The starting design is a helical minibinder of 94 residues, and modelling finds no settled way for it to sit on its target, a DUF2624 domain-containing protein from Peribacillus.

Starting design: SARLRKAIDDAKRGLKEAEDALNDPNAKLYRILFLVDGALEALGEPPEEDEEEAEAADENDPAVRRRLRRKLRRQIRRLRRRIRELRRELRRSQ

Target: MKFYEMMVNQKINNIKRDELLKIGRQYGVILSPEHAEKIASILNGKNINIFDPQQRQQVIQNIAAIAGKKTALQIESIFNKLT

Backbone model:
């Protein structure tokens, strides 16, 4: 088992708005606080495994529906740097 | 406690991986920084607040890699210190 993957998934599944804003800045992604809150709500508590391509893609589609395609691509770029 | 000991053991694995990355010219530095920051947070240390982190960063840019490696070395020192402190506290509580 990869310890790294477990920790990334735990972080994503417990993410809060402010943490997401900070992670975004660290990876060169600027999110509005409103979008970060909505995205955190999508991610929190869902037991998402972002290392599973199907689950990752579904999360990106859900983000696109709520925060738009541009924001979804920005989140996808973060996930790509982590996976 | 058992939770604290597990957290320390997990952080030690993250520390080892981060130290190996410092010796690897091709390391994916954003992944390693994410790991180290997560390990620090698990041990009760908040991530550092760096205002200059808002700039977009191509990890393959040599200047960006130098900046990320400096940050990684700094965070590794913090993590190593925190692990030592918690191990001493754990021994004293026994």
């Amino acid at each position: 088992m990869k310890f790294y993957e477990m920790m990334v998934n735990q972080k994503i599944n417990n993410i809060k708005r402010d943490e997401l804003l900070k992670i975004g800045r660290q990876y060169g992604v600027i999110l509005s606080p409103e979008h970060a809150e909505k995205i955190a709500s999508i991610l929190n508590g869902k037991n998402i495994n972002i290392f599973d391509p199907q689950q990752r893609q579904q999360v990106i589609q859900n983000i696109a529906a709520i925060a738009g395609k541009k924001t979804a691509l920005q989140i996808e770029s973060i996930f790509n740097k982590l996976t | 406690s058992a939770r604290l000991r597990k957290a320390i053991d997990d952080a030690k694995r993250g520390l080892k991986e981060a130290e190996d990355a410092l010796n690897d010219p091709n390391a994916k530095l954003y992944r390693i920084l994410f790991l180290v920051d997560g390990a620090l947070e698990a041990l009760g240390e908040p991530p550092e607040e760096d205002e200059e982190e808002a700039e977009a960063a191509d990890e393959n840019d040599p200047a960006v890699r130098r900046r990320l490696r400096r940050k990684l070395r700094r965070q590794i020192r913090r993590l190593r210190r925190r692990i030592r402190e918690l191990r001493r506290e754990l021994r004293r509580s026994q």

All structures and binding effects here are computed rather than measured, so they may be mistaken.

Q: What does Y30A do in the binder's second helix?

A: Predicted binding stays about the same. The small alanine only grazes the target's Y27, and the starting sequence remains the working design.

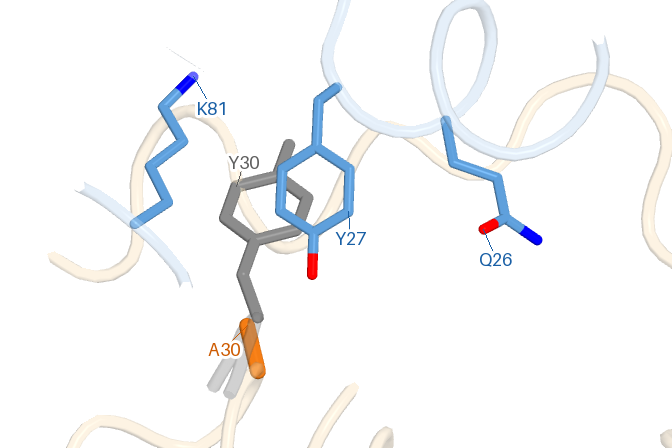
Y30A beside target Q26, Y27 and K81, with the old side chain gray, the new one orange and target residues blue. Throughout, dashed lines are the polar contacts of just the one model drawn; the text goes by what most predictions agree on, which may be fewer bonds.

Q: What about Y30F?

A: This variant is predicted to bind more tightly. It takes a defined pose, with F30 against target Y27. Phenylalanine is tyrosine without the hydroxyl, which may let it settle there more easily. F30 joins the working design.

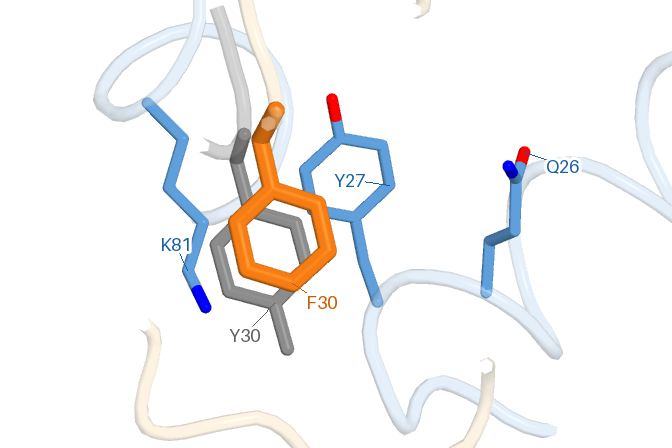
Y30F with target Q26, Y27 and K81.

Q: How does F34T, one helical turn along, fare?

A: It is predicted to bind far more weakly. F34 nestles against target V8, K11 and L82, whereas the threonine variant has no reliable pose. A short, polar side chain likely cannot cover that largely greasy patch.

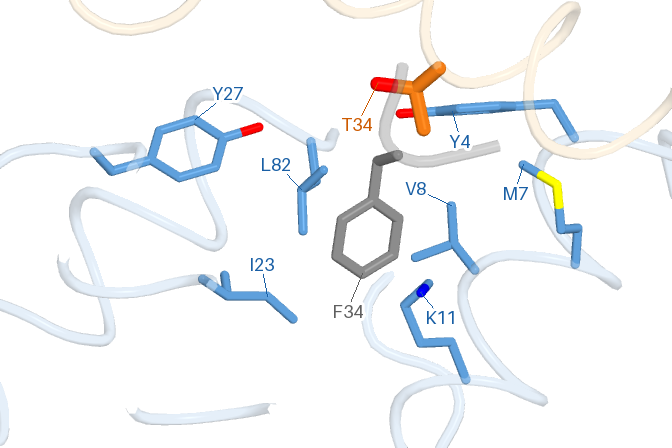
F34T among target V8, K11 and L82.

Q: What happens with R31I and E41K, both in helix 2?

A: Together they are predicted to diminish binding sharply. R31 hydrogen bonds to target Y4 and leans on Y4 and L82, while E41 forms a salt bridge with target K11. The variant's pose is uncertain, and losing either polar link could be responsible.

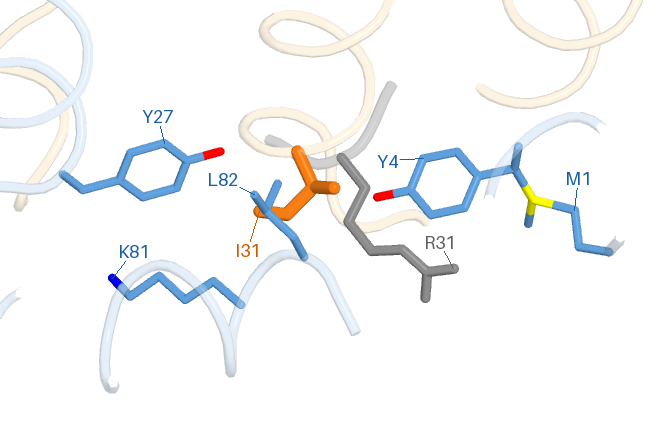
R31I laid onto the earlier pose, near target Y4, K81 and L82.

Q: How about changing two neighbors, F30I and R31P?

A: The variant is predicted to bind much more weakly. F30's contact with target Y27 and R31's with target Y4 and L82 give way to an unsettled pose. Proline may distort helix 2, though its effect cannot be separated from isoleucine's.

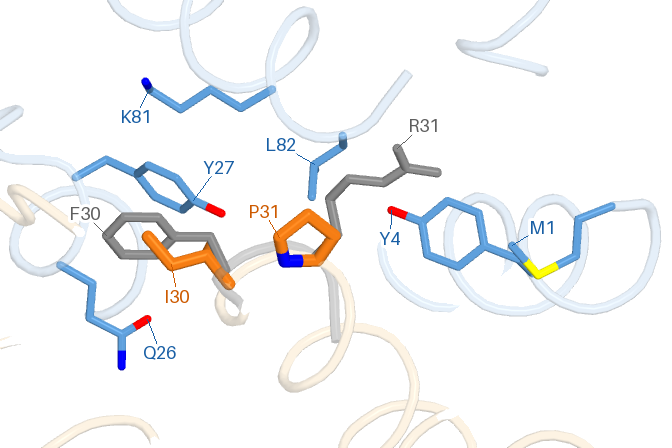
F30I and R31P near target Y4, Y27 and L82.

Q: And G14A in helix 1, with K28S in a loop?

A: The pair is predicted to boost binding, and both changes are kept. G14 only brushes target F3, but A14 rests on target M7. S28 just reaches target K81, where K28 has no lasting partner. Alanine's added packing and preference for helices may help, as may removing a positive charge.

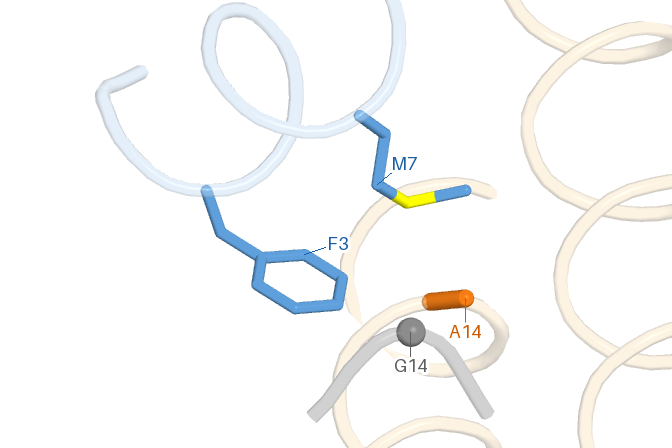
G14A with target F3 and M7.

Q: What comes of R13W in helix 1 and R31F in helix 2?

A: Much weaker binding is predicted. R13 lies against target F3 and R31 against target Y4, and with both replaced no clear pose emerges. Aromatic neighbors on the target apparently do not guarantee a fit for more rings.

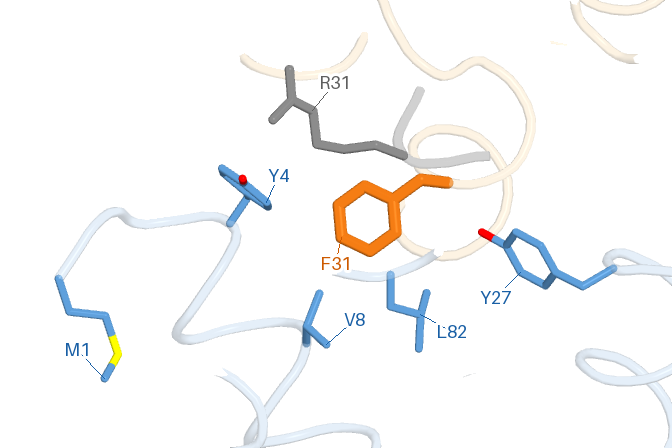
R31F near target Y4, V8 and L82.

Q: What if helix 2 takes F30R and D37R?

A: Predicted binding hardly moves, so the working design stands. R30 still lies on target Y27, but loses F30's backbone hydrogen bond to it and brings positive charge near target K81. R37 gives up aspartate's hydrogen bond to target Q26. New hydrogen bonds from binder E17 and R31 to the target's backbone may offset these costs.

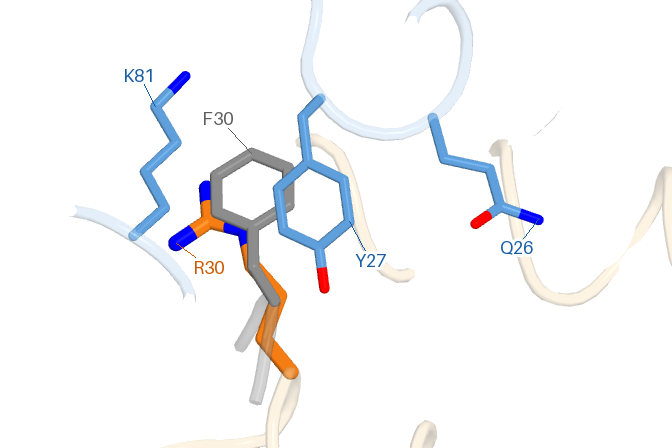
F30R with target Q26, Y27 and K81.

Q: What is the effect of R13G in helix 1?

A: It is predicted to boost binding and is carried forward. Position 13 nearly lets go of target F3, and the binder shifts. Its D10 and L35 now meet target M7, and R31 hydrogen bonds to the backbone of target K81. F30 loses its backbone bond to target Y27, and F34 leaves target Y4 and M7. The benefit plausibly comes from this reseating.

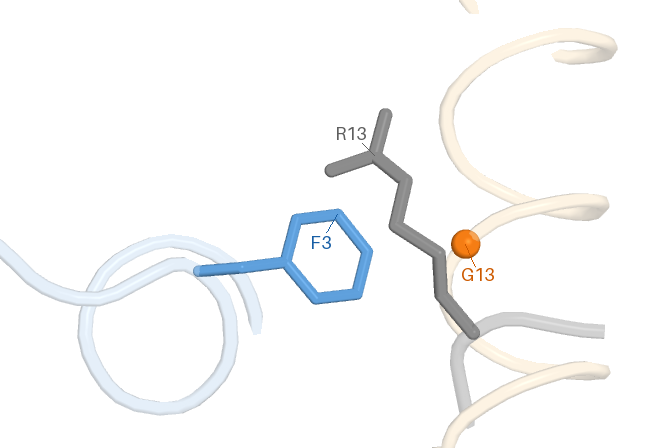
R13G with target F3.

Q: Where does G38P in helix 2 lead?

A: To a variant predicted to bind far more weakly. Glycine only skims target K11, while proline presses on both K11 and M7, and binder E48 loses its backbone hydrogen bond to target K22. Proline lacks the amide hydrogen a helix relies on, so strain may outweigh the extra contact.

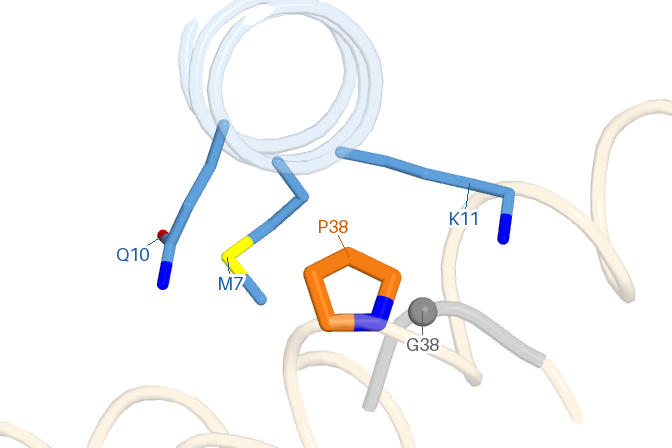
G38P with target M7, Q10 and K11.

Q: How do G13Q and D37R work out together?

A: They are predicted to diminish binding. Q13 settles on target F3, and R37 hydrogen bonds to target Q26, where D37 merely grazes target K11. But the pose moves, pulling D10 and L35 off target M7 and breaking R31's bond to target K81. Undoing the contacts that came with G13 may be the cost.

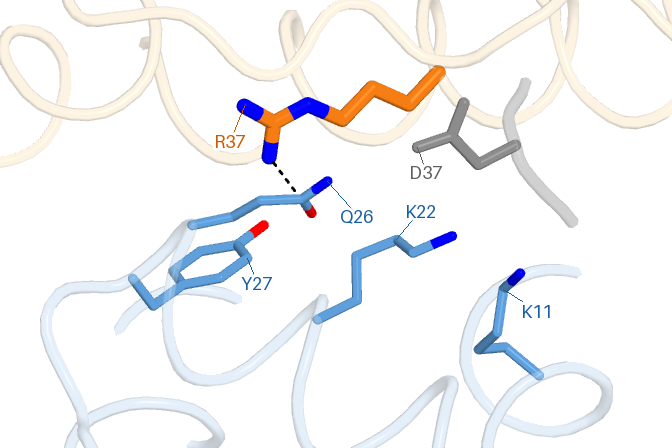
D37R near target K11, K22 and Q26.

Q: What does F34N do?

A: A large drop in binding is predicted. F34 sits among target V8, K11, I12, I23 and L82, and with asparagine the binder finds no dependable seat. As with threonine, a small polar group seems poorly matched to this hydrophobic site.

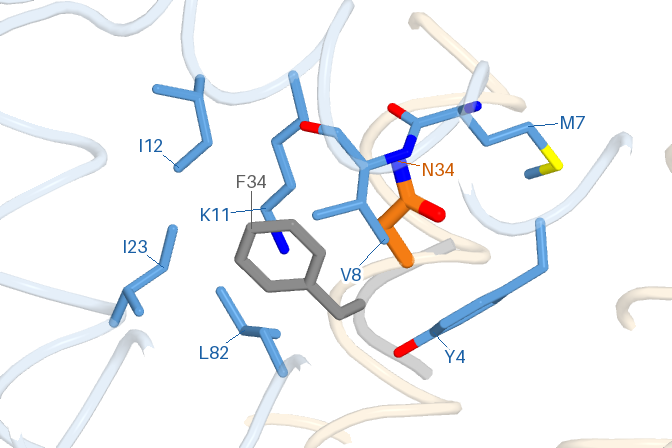
F34N among target V8, K11, I12, I23 and L82.

Q: And K71Y, over in helix 3?

A: This change is predicted to diminish binding greatly. It removes a positive charge near target K22, but tyrosine finds no steady partner. Elsewhere, D10 leaves target M7 and E48 loses its backbone bond to target K22, so the harm may be indirect.

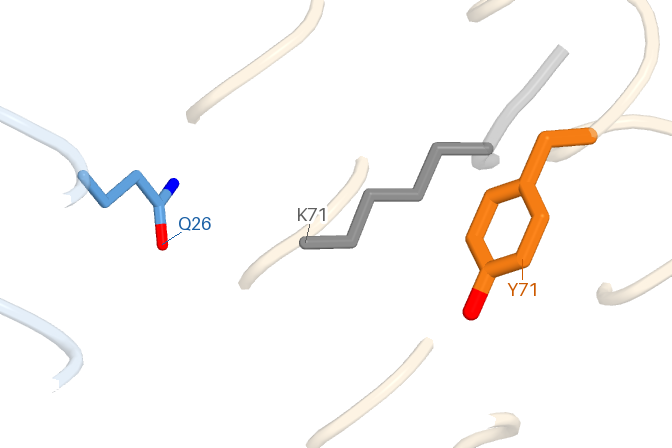
K71Y with target Q26.

Q: What follows from the loop change D24N?

A: The variant is predicted to bind more weakly. Neither residue keeps any contact with the target, so the interface offers no explanation.

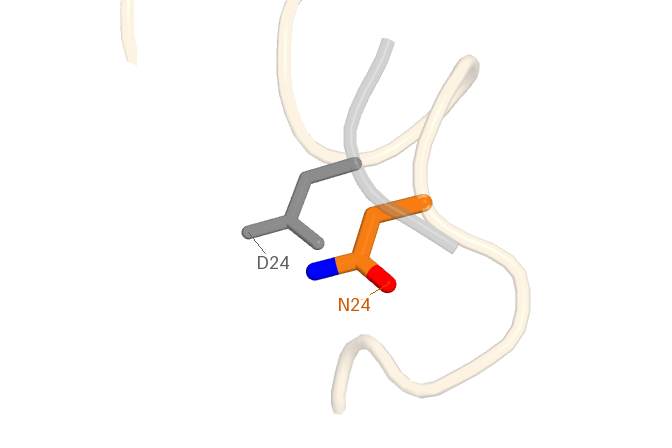
D24N, with no target residue close enough to draw.

Q: What about the loop changes E55D and N60D?

A: With both, the binder is predicted to bind more tightly, and they enter the working design. Position 55 brushes target Q26 before and after, and position 60 has no lasting target partner. The contacts leave this gain unexplained.

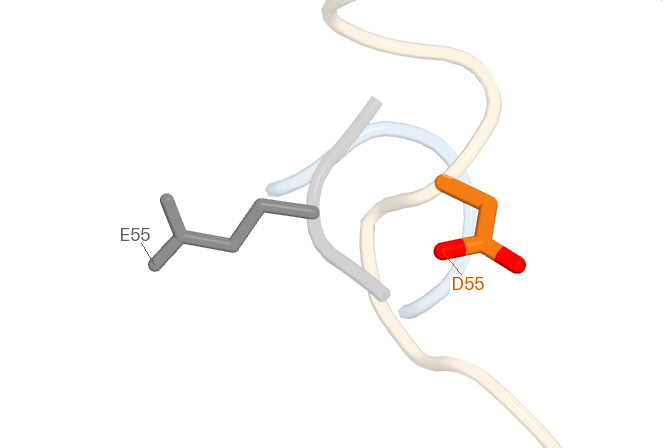
E55D, with the old binder laid onto the new pose and no target residue close enough to draw.

Q: How does helix 2 take F30L and L35K?

A: They are predicted to diminish binding steeply. F30 now rests on target Y27, K81 and L82, and L35 on target M7, but the variant has no clear placement. Losing the ring, putting a charge beside methionine, or both could account for it.

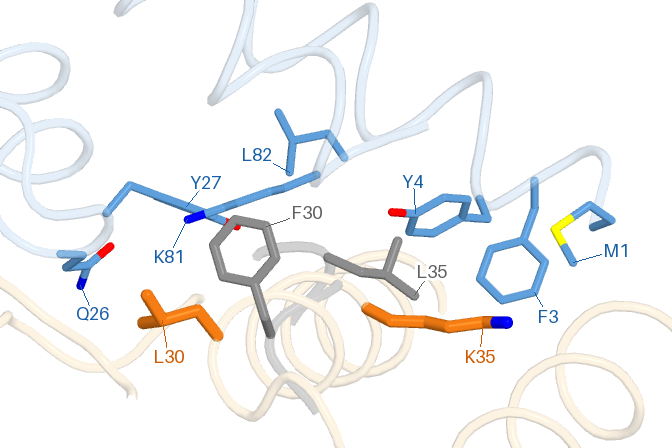
F30L and L35K near target Y4, Y27, K81 and L82.

Q: What do R31D and E41H bring?

A: This pair is predicted to bind far more weakly. D31 touches and hydrogen bonds to target Y4, but lacks arginine's links to target K81 and L82. H41 forfeits the salt bridge with target K11. The binder also shifts, taking F34 off target I23 and D10 and L35 off target M7. New helix 1 contacts with the start of the target chain apparently cannot compensate.

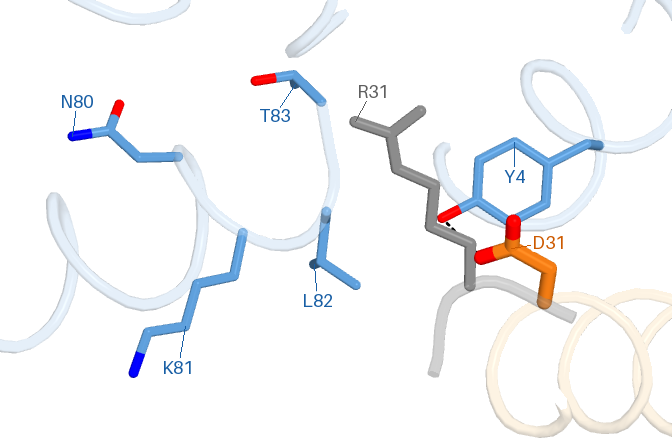
R31D near target Y4, K81 and L82.

Q: What if F30R is paired with R31S?

A: Predicted binding falls a long way. The original residues together cover target Y4, Y27, K81 and L82, and without them the pose is unresolved. F30R was tolerated alongside D37R, which casts suspicion on serine, though that was in an earlier working design.

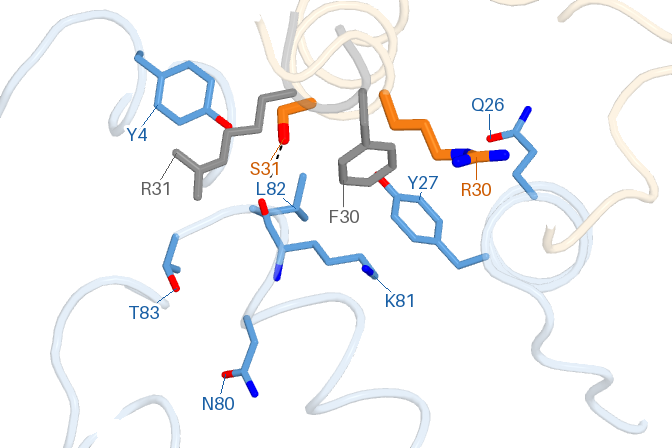
F30R and R31S near target Y4, Y27, K81 and L82.

Q: How do D10K in helix 1 and F34M in helix 2 fare?

A: The variant is predicted to bind much more weakly. D10 lies on target F3 and M7, and F34 on target V8, K11, I23 and L82, and no firm pose survives their replacement. Flexible methionine may be a poor substitute for a flat ring, but the charge reversal could matter too.

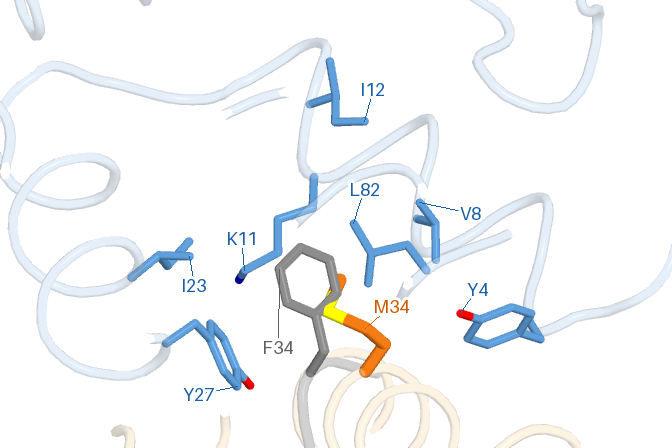
F34M among target V8, K11, I23 and L82.

The best design carries R13G, G14A, K28S, Y30F, E55D and N60D. It is predicted to bind far more tightly than the start, through a confidently modelled interface.

Final design: SARLRKAIDDAKGALKEAEDALNDPNASLFRILFLVDGALEALGEPPEEDEEEADAADEDDPAVRRRLRRKLRRQIRRLRRRIRELRRELRRSQ

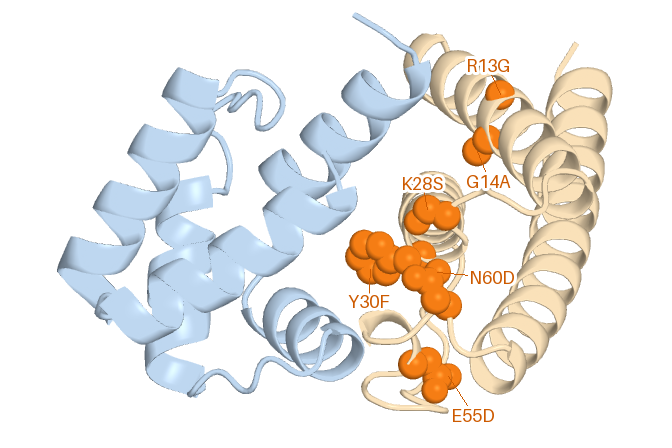
The final complex, with the target pale blue, the binder pale orange and side chains that differ from the start as orange spheres.

The predictions favor a binder whose second helix carries the interface. They prefer phenylalanine at 34 against target V8, K11, I23 and L82, and another at 30 against target Y27, K81 and L82, although 30 appears more forgiving. Arginine at 31 spans target Y4, L82 and the K81 backbone, nonpolar L35 covers target M7, and acidic E41 pairs with target K11. Those three were only changed in pairs, so their individual importance is inferred.

Around that core, the favored design has small residues at 13 and 14, with D10 and E17 lying on target F3. In a binder loop, D50 meets target K22, and the backbones of A54 and A56 hydrogen bond to those of target R25 and Q26. The predictions argue against proline in helix 2, small polar residues at 34, and changes that give up R31, the K11 salt bridge or the packing on target M7.